# Walking through a nanobody interface with a Kriegella receiver domain

The target is a response regulator receiver domain-containing protein from Kriegella, possibly just one domain of it: MKSVVYIIDDNMVSEFATKMVLQQSSIACDIFSFDNAEIGLENFVDSIKKGKNIPDVILLDLNMPGMDGWDFLAQLKTIAYPKNKIAIYVLSTFTSAKTREKARSHELVAGLFERPLSKINAESILSEKTD

The starting binder is a nanobody: QVQLVESGGGLVQAGGSLRLSCAASGLTISTADMGWFRQAPGKEREFVAAILRGGITVYADSVKGRFTISRDNSKNTQYLQMNSLKPEDTAVYYCAAWEKTGPRGGRFTLYWGQGTQVTVSS

Predicted structure:
């Protein structure tokens, strides 16, 4: 079964770059993308309820209008789901020491990557989900 | 059934121009991300250009200023105008489409055309 990957990113160009690098990976995945965090969260909740297309990986942009990436994570803490089966990675164009520390200490965050996501990091993310 | 059919390839002298076309059926190109990739013998397939759902265009550095991607929604066809061609542009050019099931979010499906040969002689 292919890994299911969410891209939550309001920027069409960065979303395109991320899906391209995932599709260049030797590991096949099904990509879902959402142009704001609220719609991404809605789809996540729906996937849990239906038991269908539940993401194995969430690639989350930090900087979005309205609900930002940190707000998304805060909402996710209130939802019952199999936390050990879903890896969340934060993507950022610009990574301060404060942002790195906040991500590193966040209980839901598996890692932080600076944009653009590299092929090596994409393959690493997808390899961790293959068993 | 989605189909992407490329045309317009051929042999051209360096400095010349070609216009590639990709006619789509089974999907609406105005709501998809459309693009072109190329593959030279013995090399990996590489990105050339894309035109995204909002009309935003993206180009590989090697083709910026020489290639122009566009689309005609009434013909459901995208185009790649290739000017100032160089021998290193020689490759099979593939049309690509990423279709999303919802306007703000959903599954992406990647479709490929069969490819069209472009050969640039010195």
């Amino acid at each position: 079964m292919k890994s299911v990957v969410y891209i939550i990113d309001d920027n069409m160009v960065s979303e395109f770059a991320t899906k391209m690098v995932l599709q260049q990976s030797s590991i096949a995945c099904d990509i879902f993308s959402f142009d704001n965090a609220e719609i991404g969260l809605e789809n996540f909740v729906d996937s849990i309820k239906k038991g269908k297309n539940i993401p194995d990986v969430i690639l989350l942009d930090l900087n979005m209008p309205g609900m930002d990436g940190w707000d998304f994570l805060a909402q996710l803490k209130t939802i019952a789901y199999p936390k050990n089966k879903i890896a969340i990675y934060v993507l950022s164009t610009f990574t301060s020491a404060k942002t790195r520390e906040k991500a590193r200490s966040h209980e839901l965050v598996a890692g932080l990557f600076e944009r653009p996501l590299s092929k090596i990091n994409a393959e690493s993310i997808l390899s961790e989900k293959t068993d | 059934q989605v189909q992407l059919v490329e045309s317009g390839g051929g042999l051209v002298q360096a400095g010349g121009s070609l216009r590639l076309s990709c006619a789509a059926s089974g999907l609406t190109i105005s709501t998809a991300d459309m693009g072109w990739f190329r593959q030279a013998p013995g090399k990996e397939r590489e990105f050339v250009a894309a035109i995204l759902r909002g009309g935003i265009t993206v180009y590989a550095d090697s083709v910026k200023g020489r290639f122009t991607i566009s689309r005609d929604n009434s013909k459901n066809t995208q185009y790649l105008q290739m000017n100032s061609l160089k021998p290193e542009d020689t490759a099979v050019y593939y049309c690509a489409a990423w279709e999303k099931t919802g306007p703000r979010g959903g599954r992406f499906t990647l479709y490929w055309g069969q490819g069209t040969q472009v050969t640039v002689s010195s």

The site has two parts. A helix presents hydrophobic Met12, Val13, Phe16 and Met20 among polar Glu15, Lys19 and Gln23, and is covered by the binder's CDR loops and part of its framework. Beside it, a strand runs from target Asp30 toward Asp35, and the binder's CDR3 pairs with it through backbone hydrogen bonds.

Numbering is sequential along each chain and follows no antibody scheme. All structures and outcomes here are computed, and none has been tested experimentally. Each trial mutates the reference, the best design so far.

## Arg104His

Binder Arg104, in CDR3, packs against target Asp35 and Ile39, and holds Asp35 by a salt bridge and a backbone hydrogen bond. With histidine here, predicted binding is essentially unchanged, and the reference stays. Only the Ile39 contact remains, so this link to Asp35 appears dispensable.

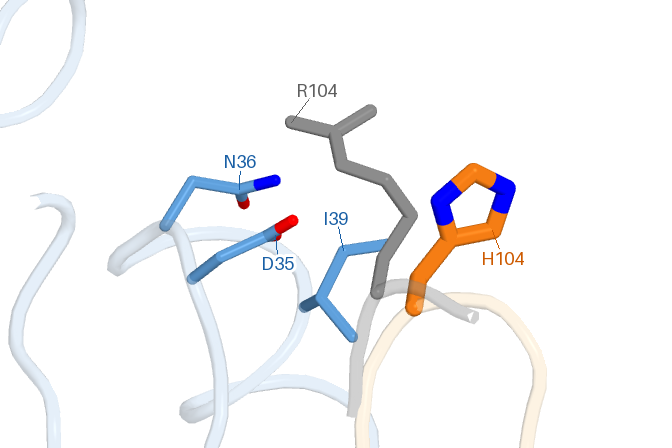
Arg104His near target Asp35 and Ile39, with the old side chain gray, the new one orange and target residues blue. These views use one predicted model apiece and draw its polar contacts as dashes; the description keeps to bonds found in a majority of the models.

## Gly105Val and Arg107Gly

In CDR3, Gly105 grazes target Ser33 and Phe34, while Arg107 pairs with target Asp30, lies against Phe32 and hydrogen-bonds to Asn53. Predicted binding becomes far weaker, and the pair is dropped. No reliable pose emerges. Lost arginine contacts or a valine crowding the loop could each be responsible.

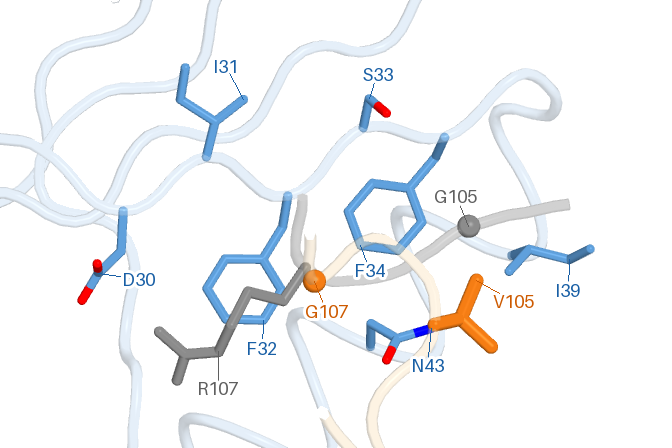
Gly105Val and Arg107Gly beside target Asp30, Phe32, Ser33 and Phe34.

## Trp98Gln

CDR3's Trp98 rests on target Phe16 and Lys19 and hydrogen-bonds to Gln23. Glutamine is predicted to weaken binding greatly and is not kept. It only brushes Lys19, and binder Asp33 loses its salt bridge to that lysine. The broad indole ring probably both covers the helix and supports the neighboring charge pair.

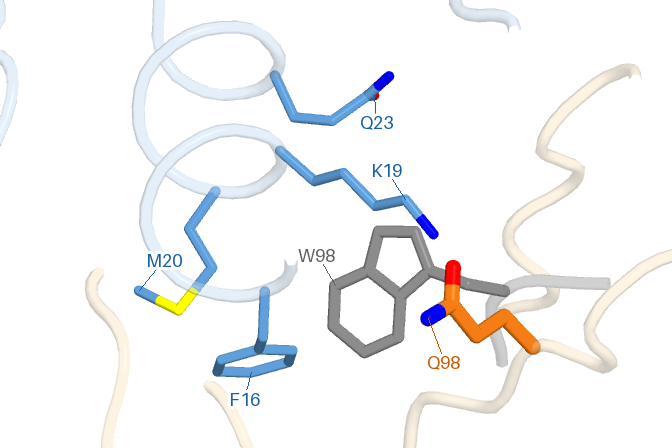
Trp98Gln near target Phe16, Lys19, Met20 and Gln23.

## Asp33Trp and Arg107Met

Binder Asp33, in CDR1, forms a salt bridge with target Lys19 despite sitting near negatively charged Glu15. Arg107 forms another with target Asp30. Together the mutations make predicted binding much weaker, so the reference holds. The complex cannot be modelled with confidence. Both charges are gone and a bulky ring is added, which leaves the cause unresolved.

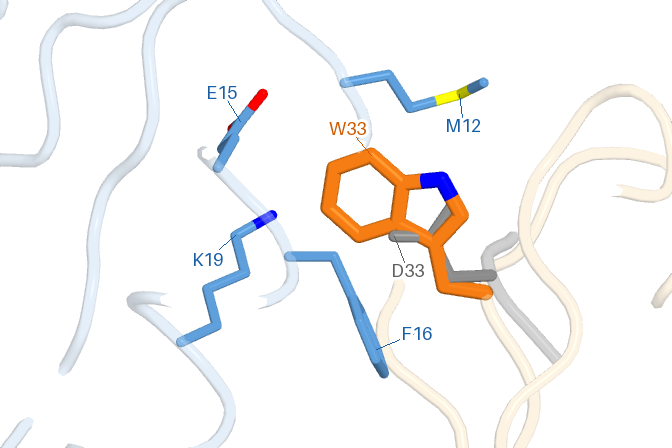
Asp33Trp near target Met12, Glu15, Phe16 and Lys19.

## Thr31Leu and Val58Ile

CDR1's Thr31 has no consistent target contact, and CDR2's Val58 only just reaches target Val13. Predicted binding is stronger, and this variant becomes the reference. Ile58 packs against Val13 and Phe16, and binder Ile56 now meets Val13, while Leu31 still makes no lasting contact. Fuller hydrophobic packing is the likely explanation, although neither mutation is tested alone.

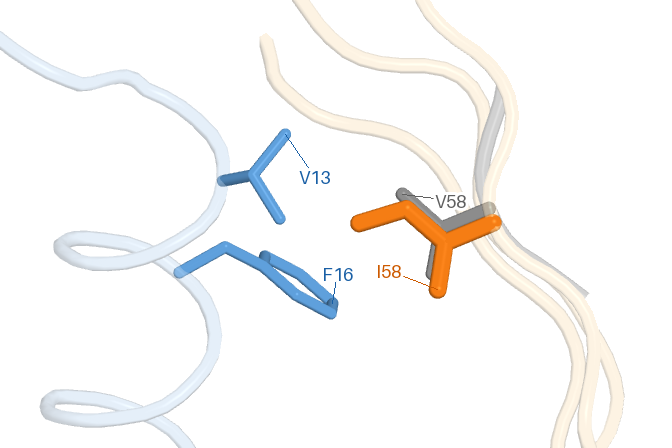
Val58Ile beside target Val13 and Phe16.

## Arg53Lys and Gly54Met

In CDR2, Arg53 makes a salt bridge with target Glu15 near Lys19, and Gly54 lightly touches Met12. The pair is predicted to weaken binding and is set aside. Both new side chains pack on Met12, but Glu15 loses its salt bridges to binder positions 53 and 100. The added packing may not repay that loss.

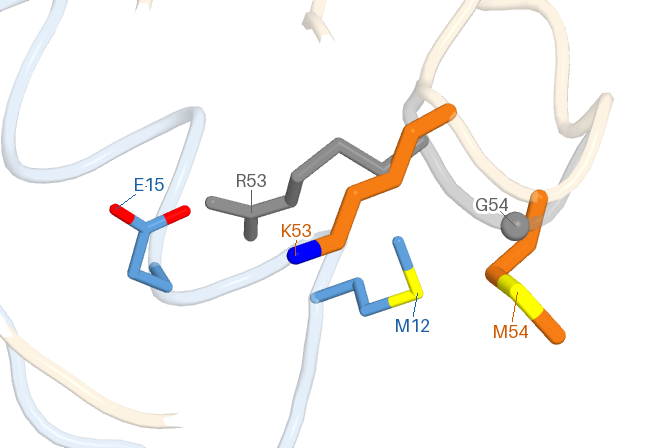
Arg53Lys and Gly54Met near target Met12 and Glu15.

## Phe108Tyr and Leu110Tyr

CDR3's Phe108 lies against target Glu15, Lys19 and Ser33, with its backbone bonded to Ile31. Leu110 rests on target Gln23. With two tyrosines, predicted binding is much weaker, and neither is kept. Tyr108 gains hydrogen bonds to Glu15 and Lys19, and Tyr110 still meets Gln23. However, the binder loses Trp98's bond to Gln23, Lys100's bridge to Glu15 and Ile56's contact with Val13. The extra bulk may displace these neighbors.

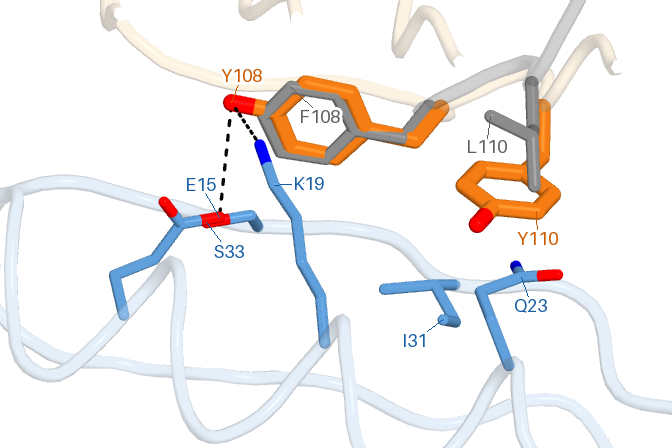
Phe108Tyr and Leu110Tyr among target Glu15, Lys19, Gln23, Ile31 and Ser33.

## Ile58Gly

Binder Ile58 packs against target Val13 and Phe16. Removing its side chain is predicted to weaken binding sharply, so isoleucine stays. Glycine makes no stable contact, and Trp98's hydrogen bond to target Gln23 also disappears. This single mutation supports the idea that position 58 needs hydrophobic bulk.

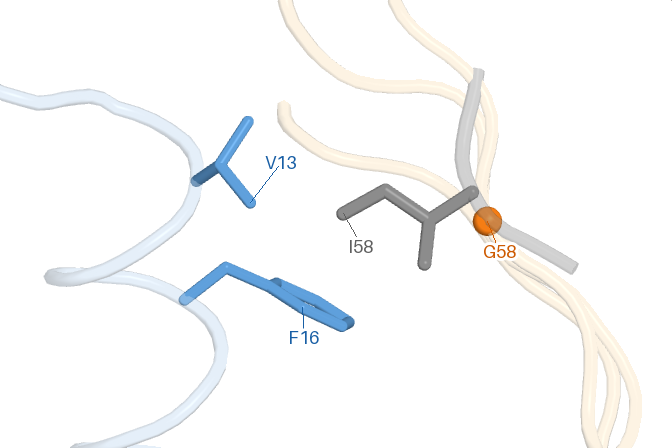
Ile58Gly beside target Val13 and Phe16.

## Leu110Phe

Binder Leu110 contacts target Gln23. Phenylalanine leaves predicted binding far weaker and is discarded. The ring reaches Met20 as well as Gln23, and Trp98 also gains Met20, but binder Asp33 loses its contacts with Phe16 and Lys19. A larger residue here seems to shift the fit along the helix at the expense of that salt bridge.

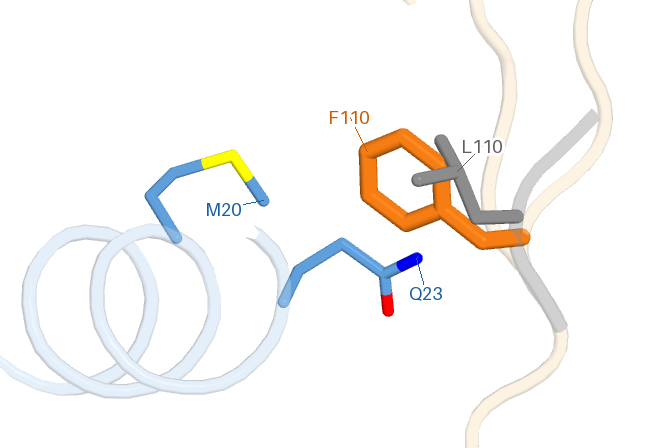
Leu110Phe near target Met20 and Gln23.

## Lys100Arg and Thr101Ser

In CDR3, Lys100 forms a salt bridge with target Glu15, while Thr101 has no regular partner on the target. These mutations are predicted to strengthen binding, and both enter the reference. Arg100 trades Glu15 for a hydrogen bond to target Ser33 and a salt bridge with Asp35. Binder Arg53 also reaches Asp35, while Arg104 stops packing against it. Ser101 has no steady contact, so arginine's ability to bond with several partners is a plausible, though not isolated, cause.

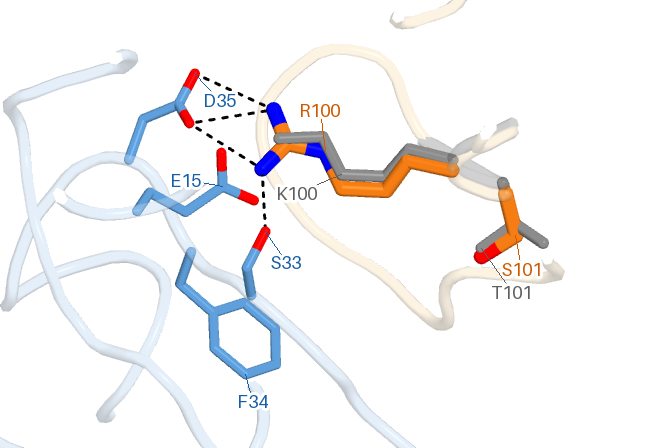
Lys100Arg and Thr101Ser near target Glu15, Ser33, Phe34 and Asp35.

## Phe108Ile

Binder Phe108 spans helix and strand, touching target Glu15, Lys19 and Ser33. With isoleucine, predicted binding is stronger, and the mutation is carried forward. Ile108 gives up the helix contacts, keeps the backbone bond to target Ile31, and packs on Ile31 and Ser33. Arg100 now packs on Ser33 too. A compact, β-branched side chain probably suits this strand pairing better than an aromatic ring.

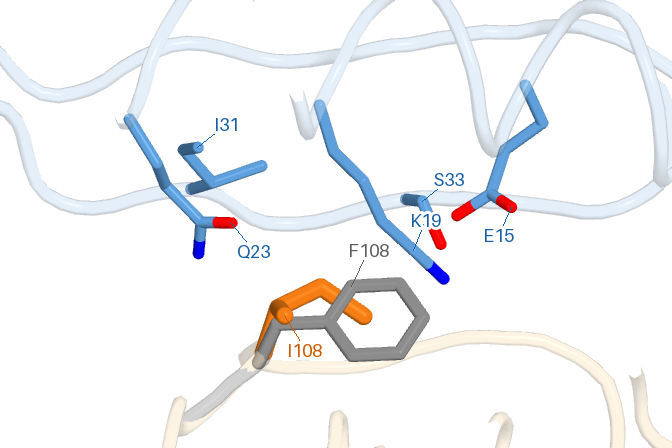
Phe108Ile among target Glu15, Lys19, Ile31 and Ser33.

## Ala50Leu and Trp98Met

Ala50 of CDR2 and Trp98 both contact target Phe16, and Trp98 also touches Lys19 and bonds to Gln23. Predicted binding turns much weaker, leaving the reference in place. The new residues keep the packing partners, but the Gln23 bond and Asp33's salt bridge vanish. Framework Phe47 loses Phe16 and Met20, though Phe37 gains Phe16. Crowding by leucine, loss of the indole, or both may rearrange this patch.

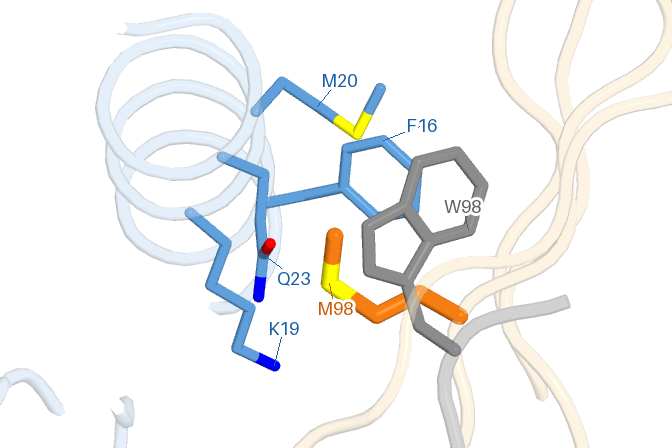
Trp98Met near target Phe16, Lys19, Met20 and Gln23.

## Ala50Gly and Arg107Ala

Binder Ala50 sits against target Phe16, and Arg107 engages target Asp30, Phe32 and Asn53. Trimming both is predicted to weaken binding severely, and the variant is dropped. The nanobody adopts another pose, with Gly50 skimming Val13 and Ala107 making no persistent contact. Losing a hold on both helix and strand may explain the move.

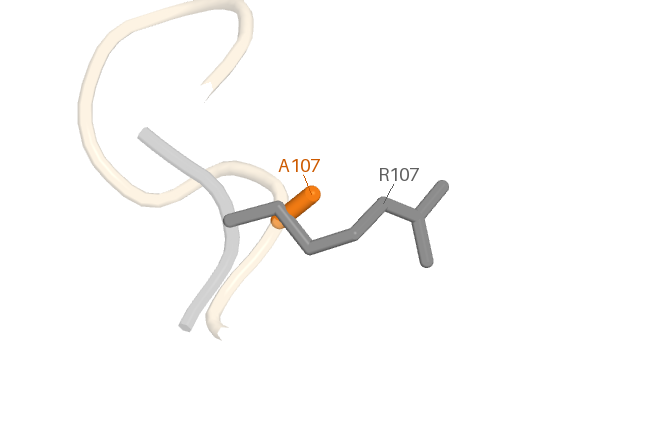
Arg107Ala in superimposed models, with no target residues drawn.

## Asp33Ser and Leu110Thr

Binder Asp33 pairs with target Lys19 and touches Phe16, while Leu110 meets Gln23. Predicted binding is far weaker with the smaller residues, so neither is retained. Both lack steady contacts. Binder Arg53 also loses Met12 and Glu15, and Ile56 loses Met12, suggesting a broadly loosened grip on the helix that cannot be assigned to one mutation.

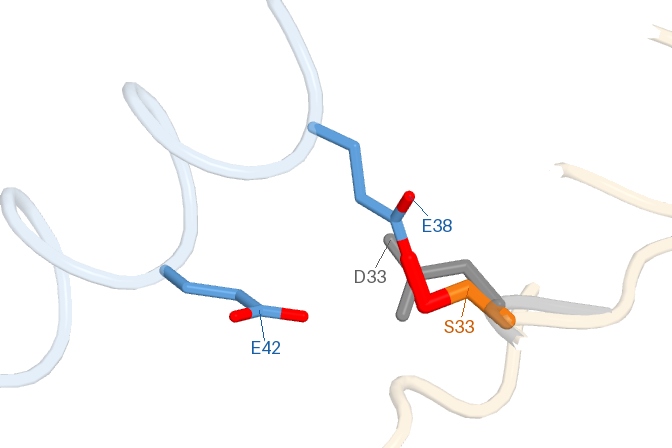
Asp33Ser in superimposed models, with target Glu38 and Glu42.

## Arg100Phe

Binder Arg100 bonds to target Ser33 and pairs with Asp35. Phenylalanine is predicted to weaken binding greatly, and arginine stays. The ring contacts target Pro116 instead, while Arg53 loses Met12 and Glu15. With no charge or side-chain hydrogen-bond donor, phenylalanine is probably a poor match for this polar spot.

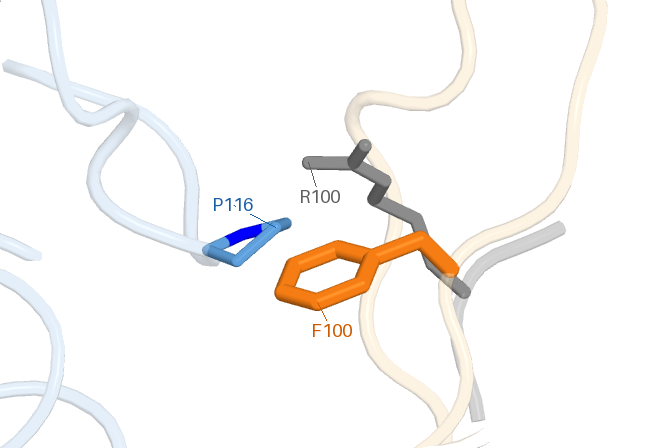
Arg100Phe in superimposed models, with target Pro116.

## Asp33Gly and Gly106Ser

Binder Asp33 contacts target Lys19 and Phe16, and CDR3's Gly106 makes a backbone hydrogen bond with target Ser33. The pair makes predicted binding much weaker and is not adopted. No dependable pose is found. The missing salt bridge could be the cause, as could a side chain where the loop may need glycine's flexibility.

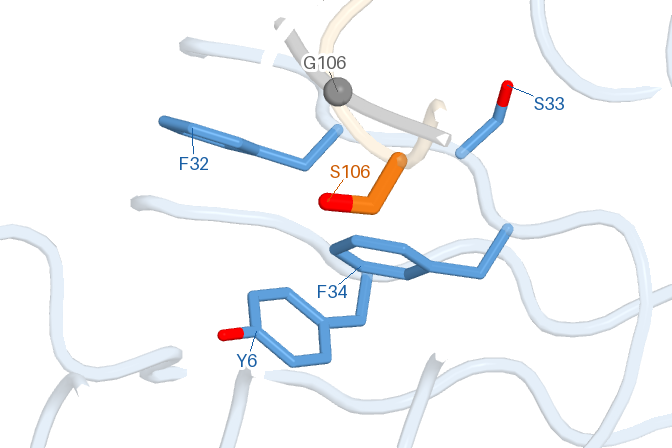
Gly106Ser in superimposed models, near target Tyr6, Phe32, Ser33 and Phe34.

## The final design and what the target wants

The best design carries Thr31Leu, Val58Ile, Lys100Arg, Thr101Ser and Phe108Ile. Its interface is modelled with confidence, and its predicted binding is far stronger than the starting design's.

Its sequence is: QVQLVESGGGLVQAGGSLRLSCAASGLTISLADMGWFRQAPGKEREFVAAILRGGITIYADSVKGRFTISRDNSKNTQYLQMNSLKPEDTAVYYCAAWERSGPRGGRITLYWGQGTQVTVSS

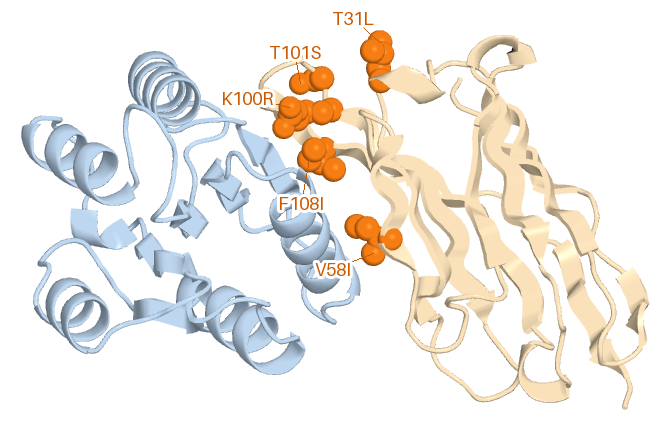
The final complex, with the target pale blue, the binder pale orange and side chains that differ from the start as orange spheres.

On the helix, the predictions favor a close-fitting hydrophobic cover over target Met12, Val13, Phe16 and Met20. Binder Trp98 and Ile58 have the clearest support, with Phe37, Phe47, Ala50, Leu52 and Ile56 completing the patch. Leucine suits position 110, beside target Gln23.

Along the strand, they favor backbone pairing through binder Gly106 and a compact, branched Ile108, with Arg100 reaching target Ser33 and Asp35. Position 104 tolerates histidine.

They also favor keeping binder Asp33 opposite target Lys19, Arg53 opposite Glu15, and Arg107 opposite Asp30, although these residues were changed only alongside others. The changes to avoid are shrinking position 58, replacing Trp98, and putting aromatic rings at 100 or 110. In these models, an added contact tends not to help when it costs an existing salt bridge with no replacement.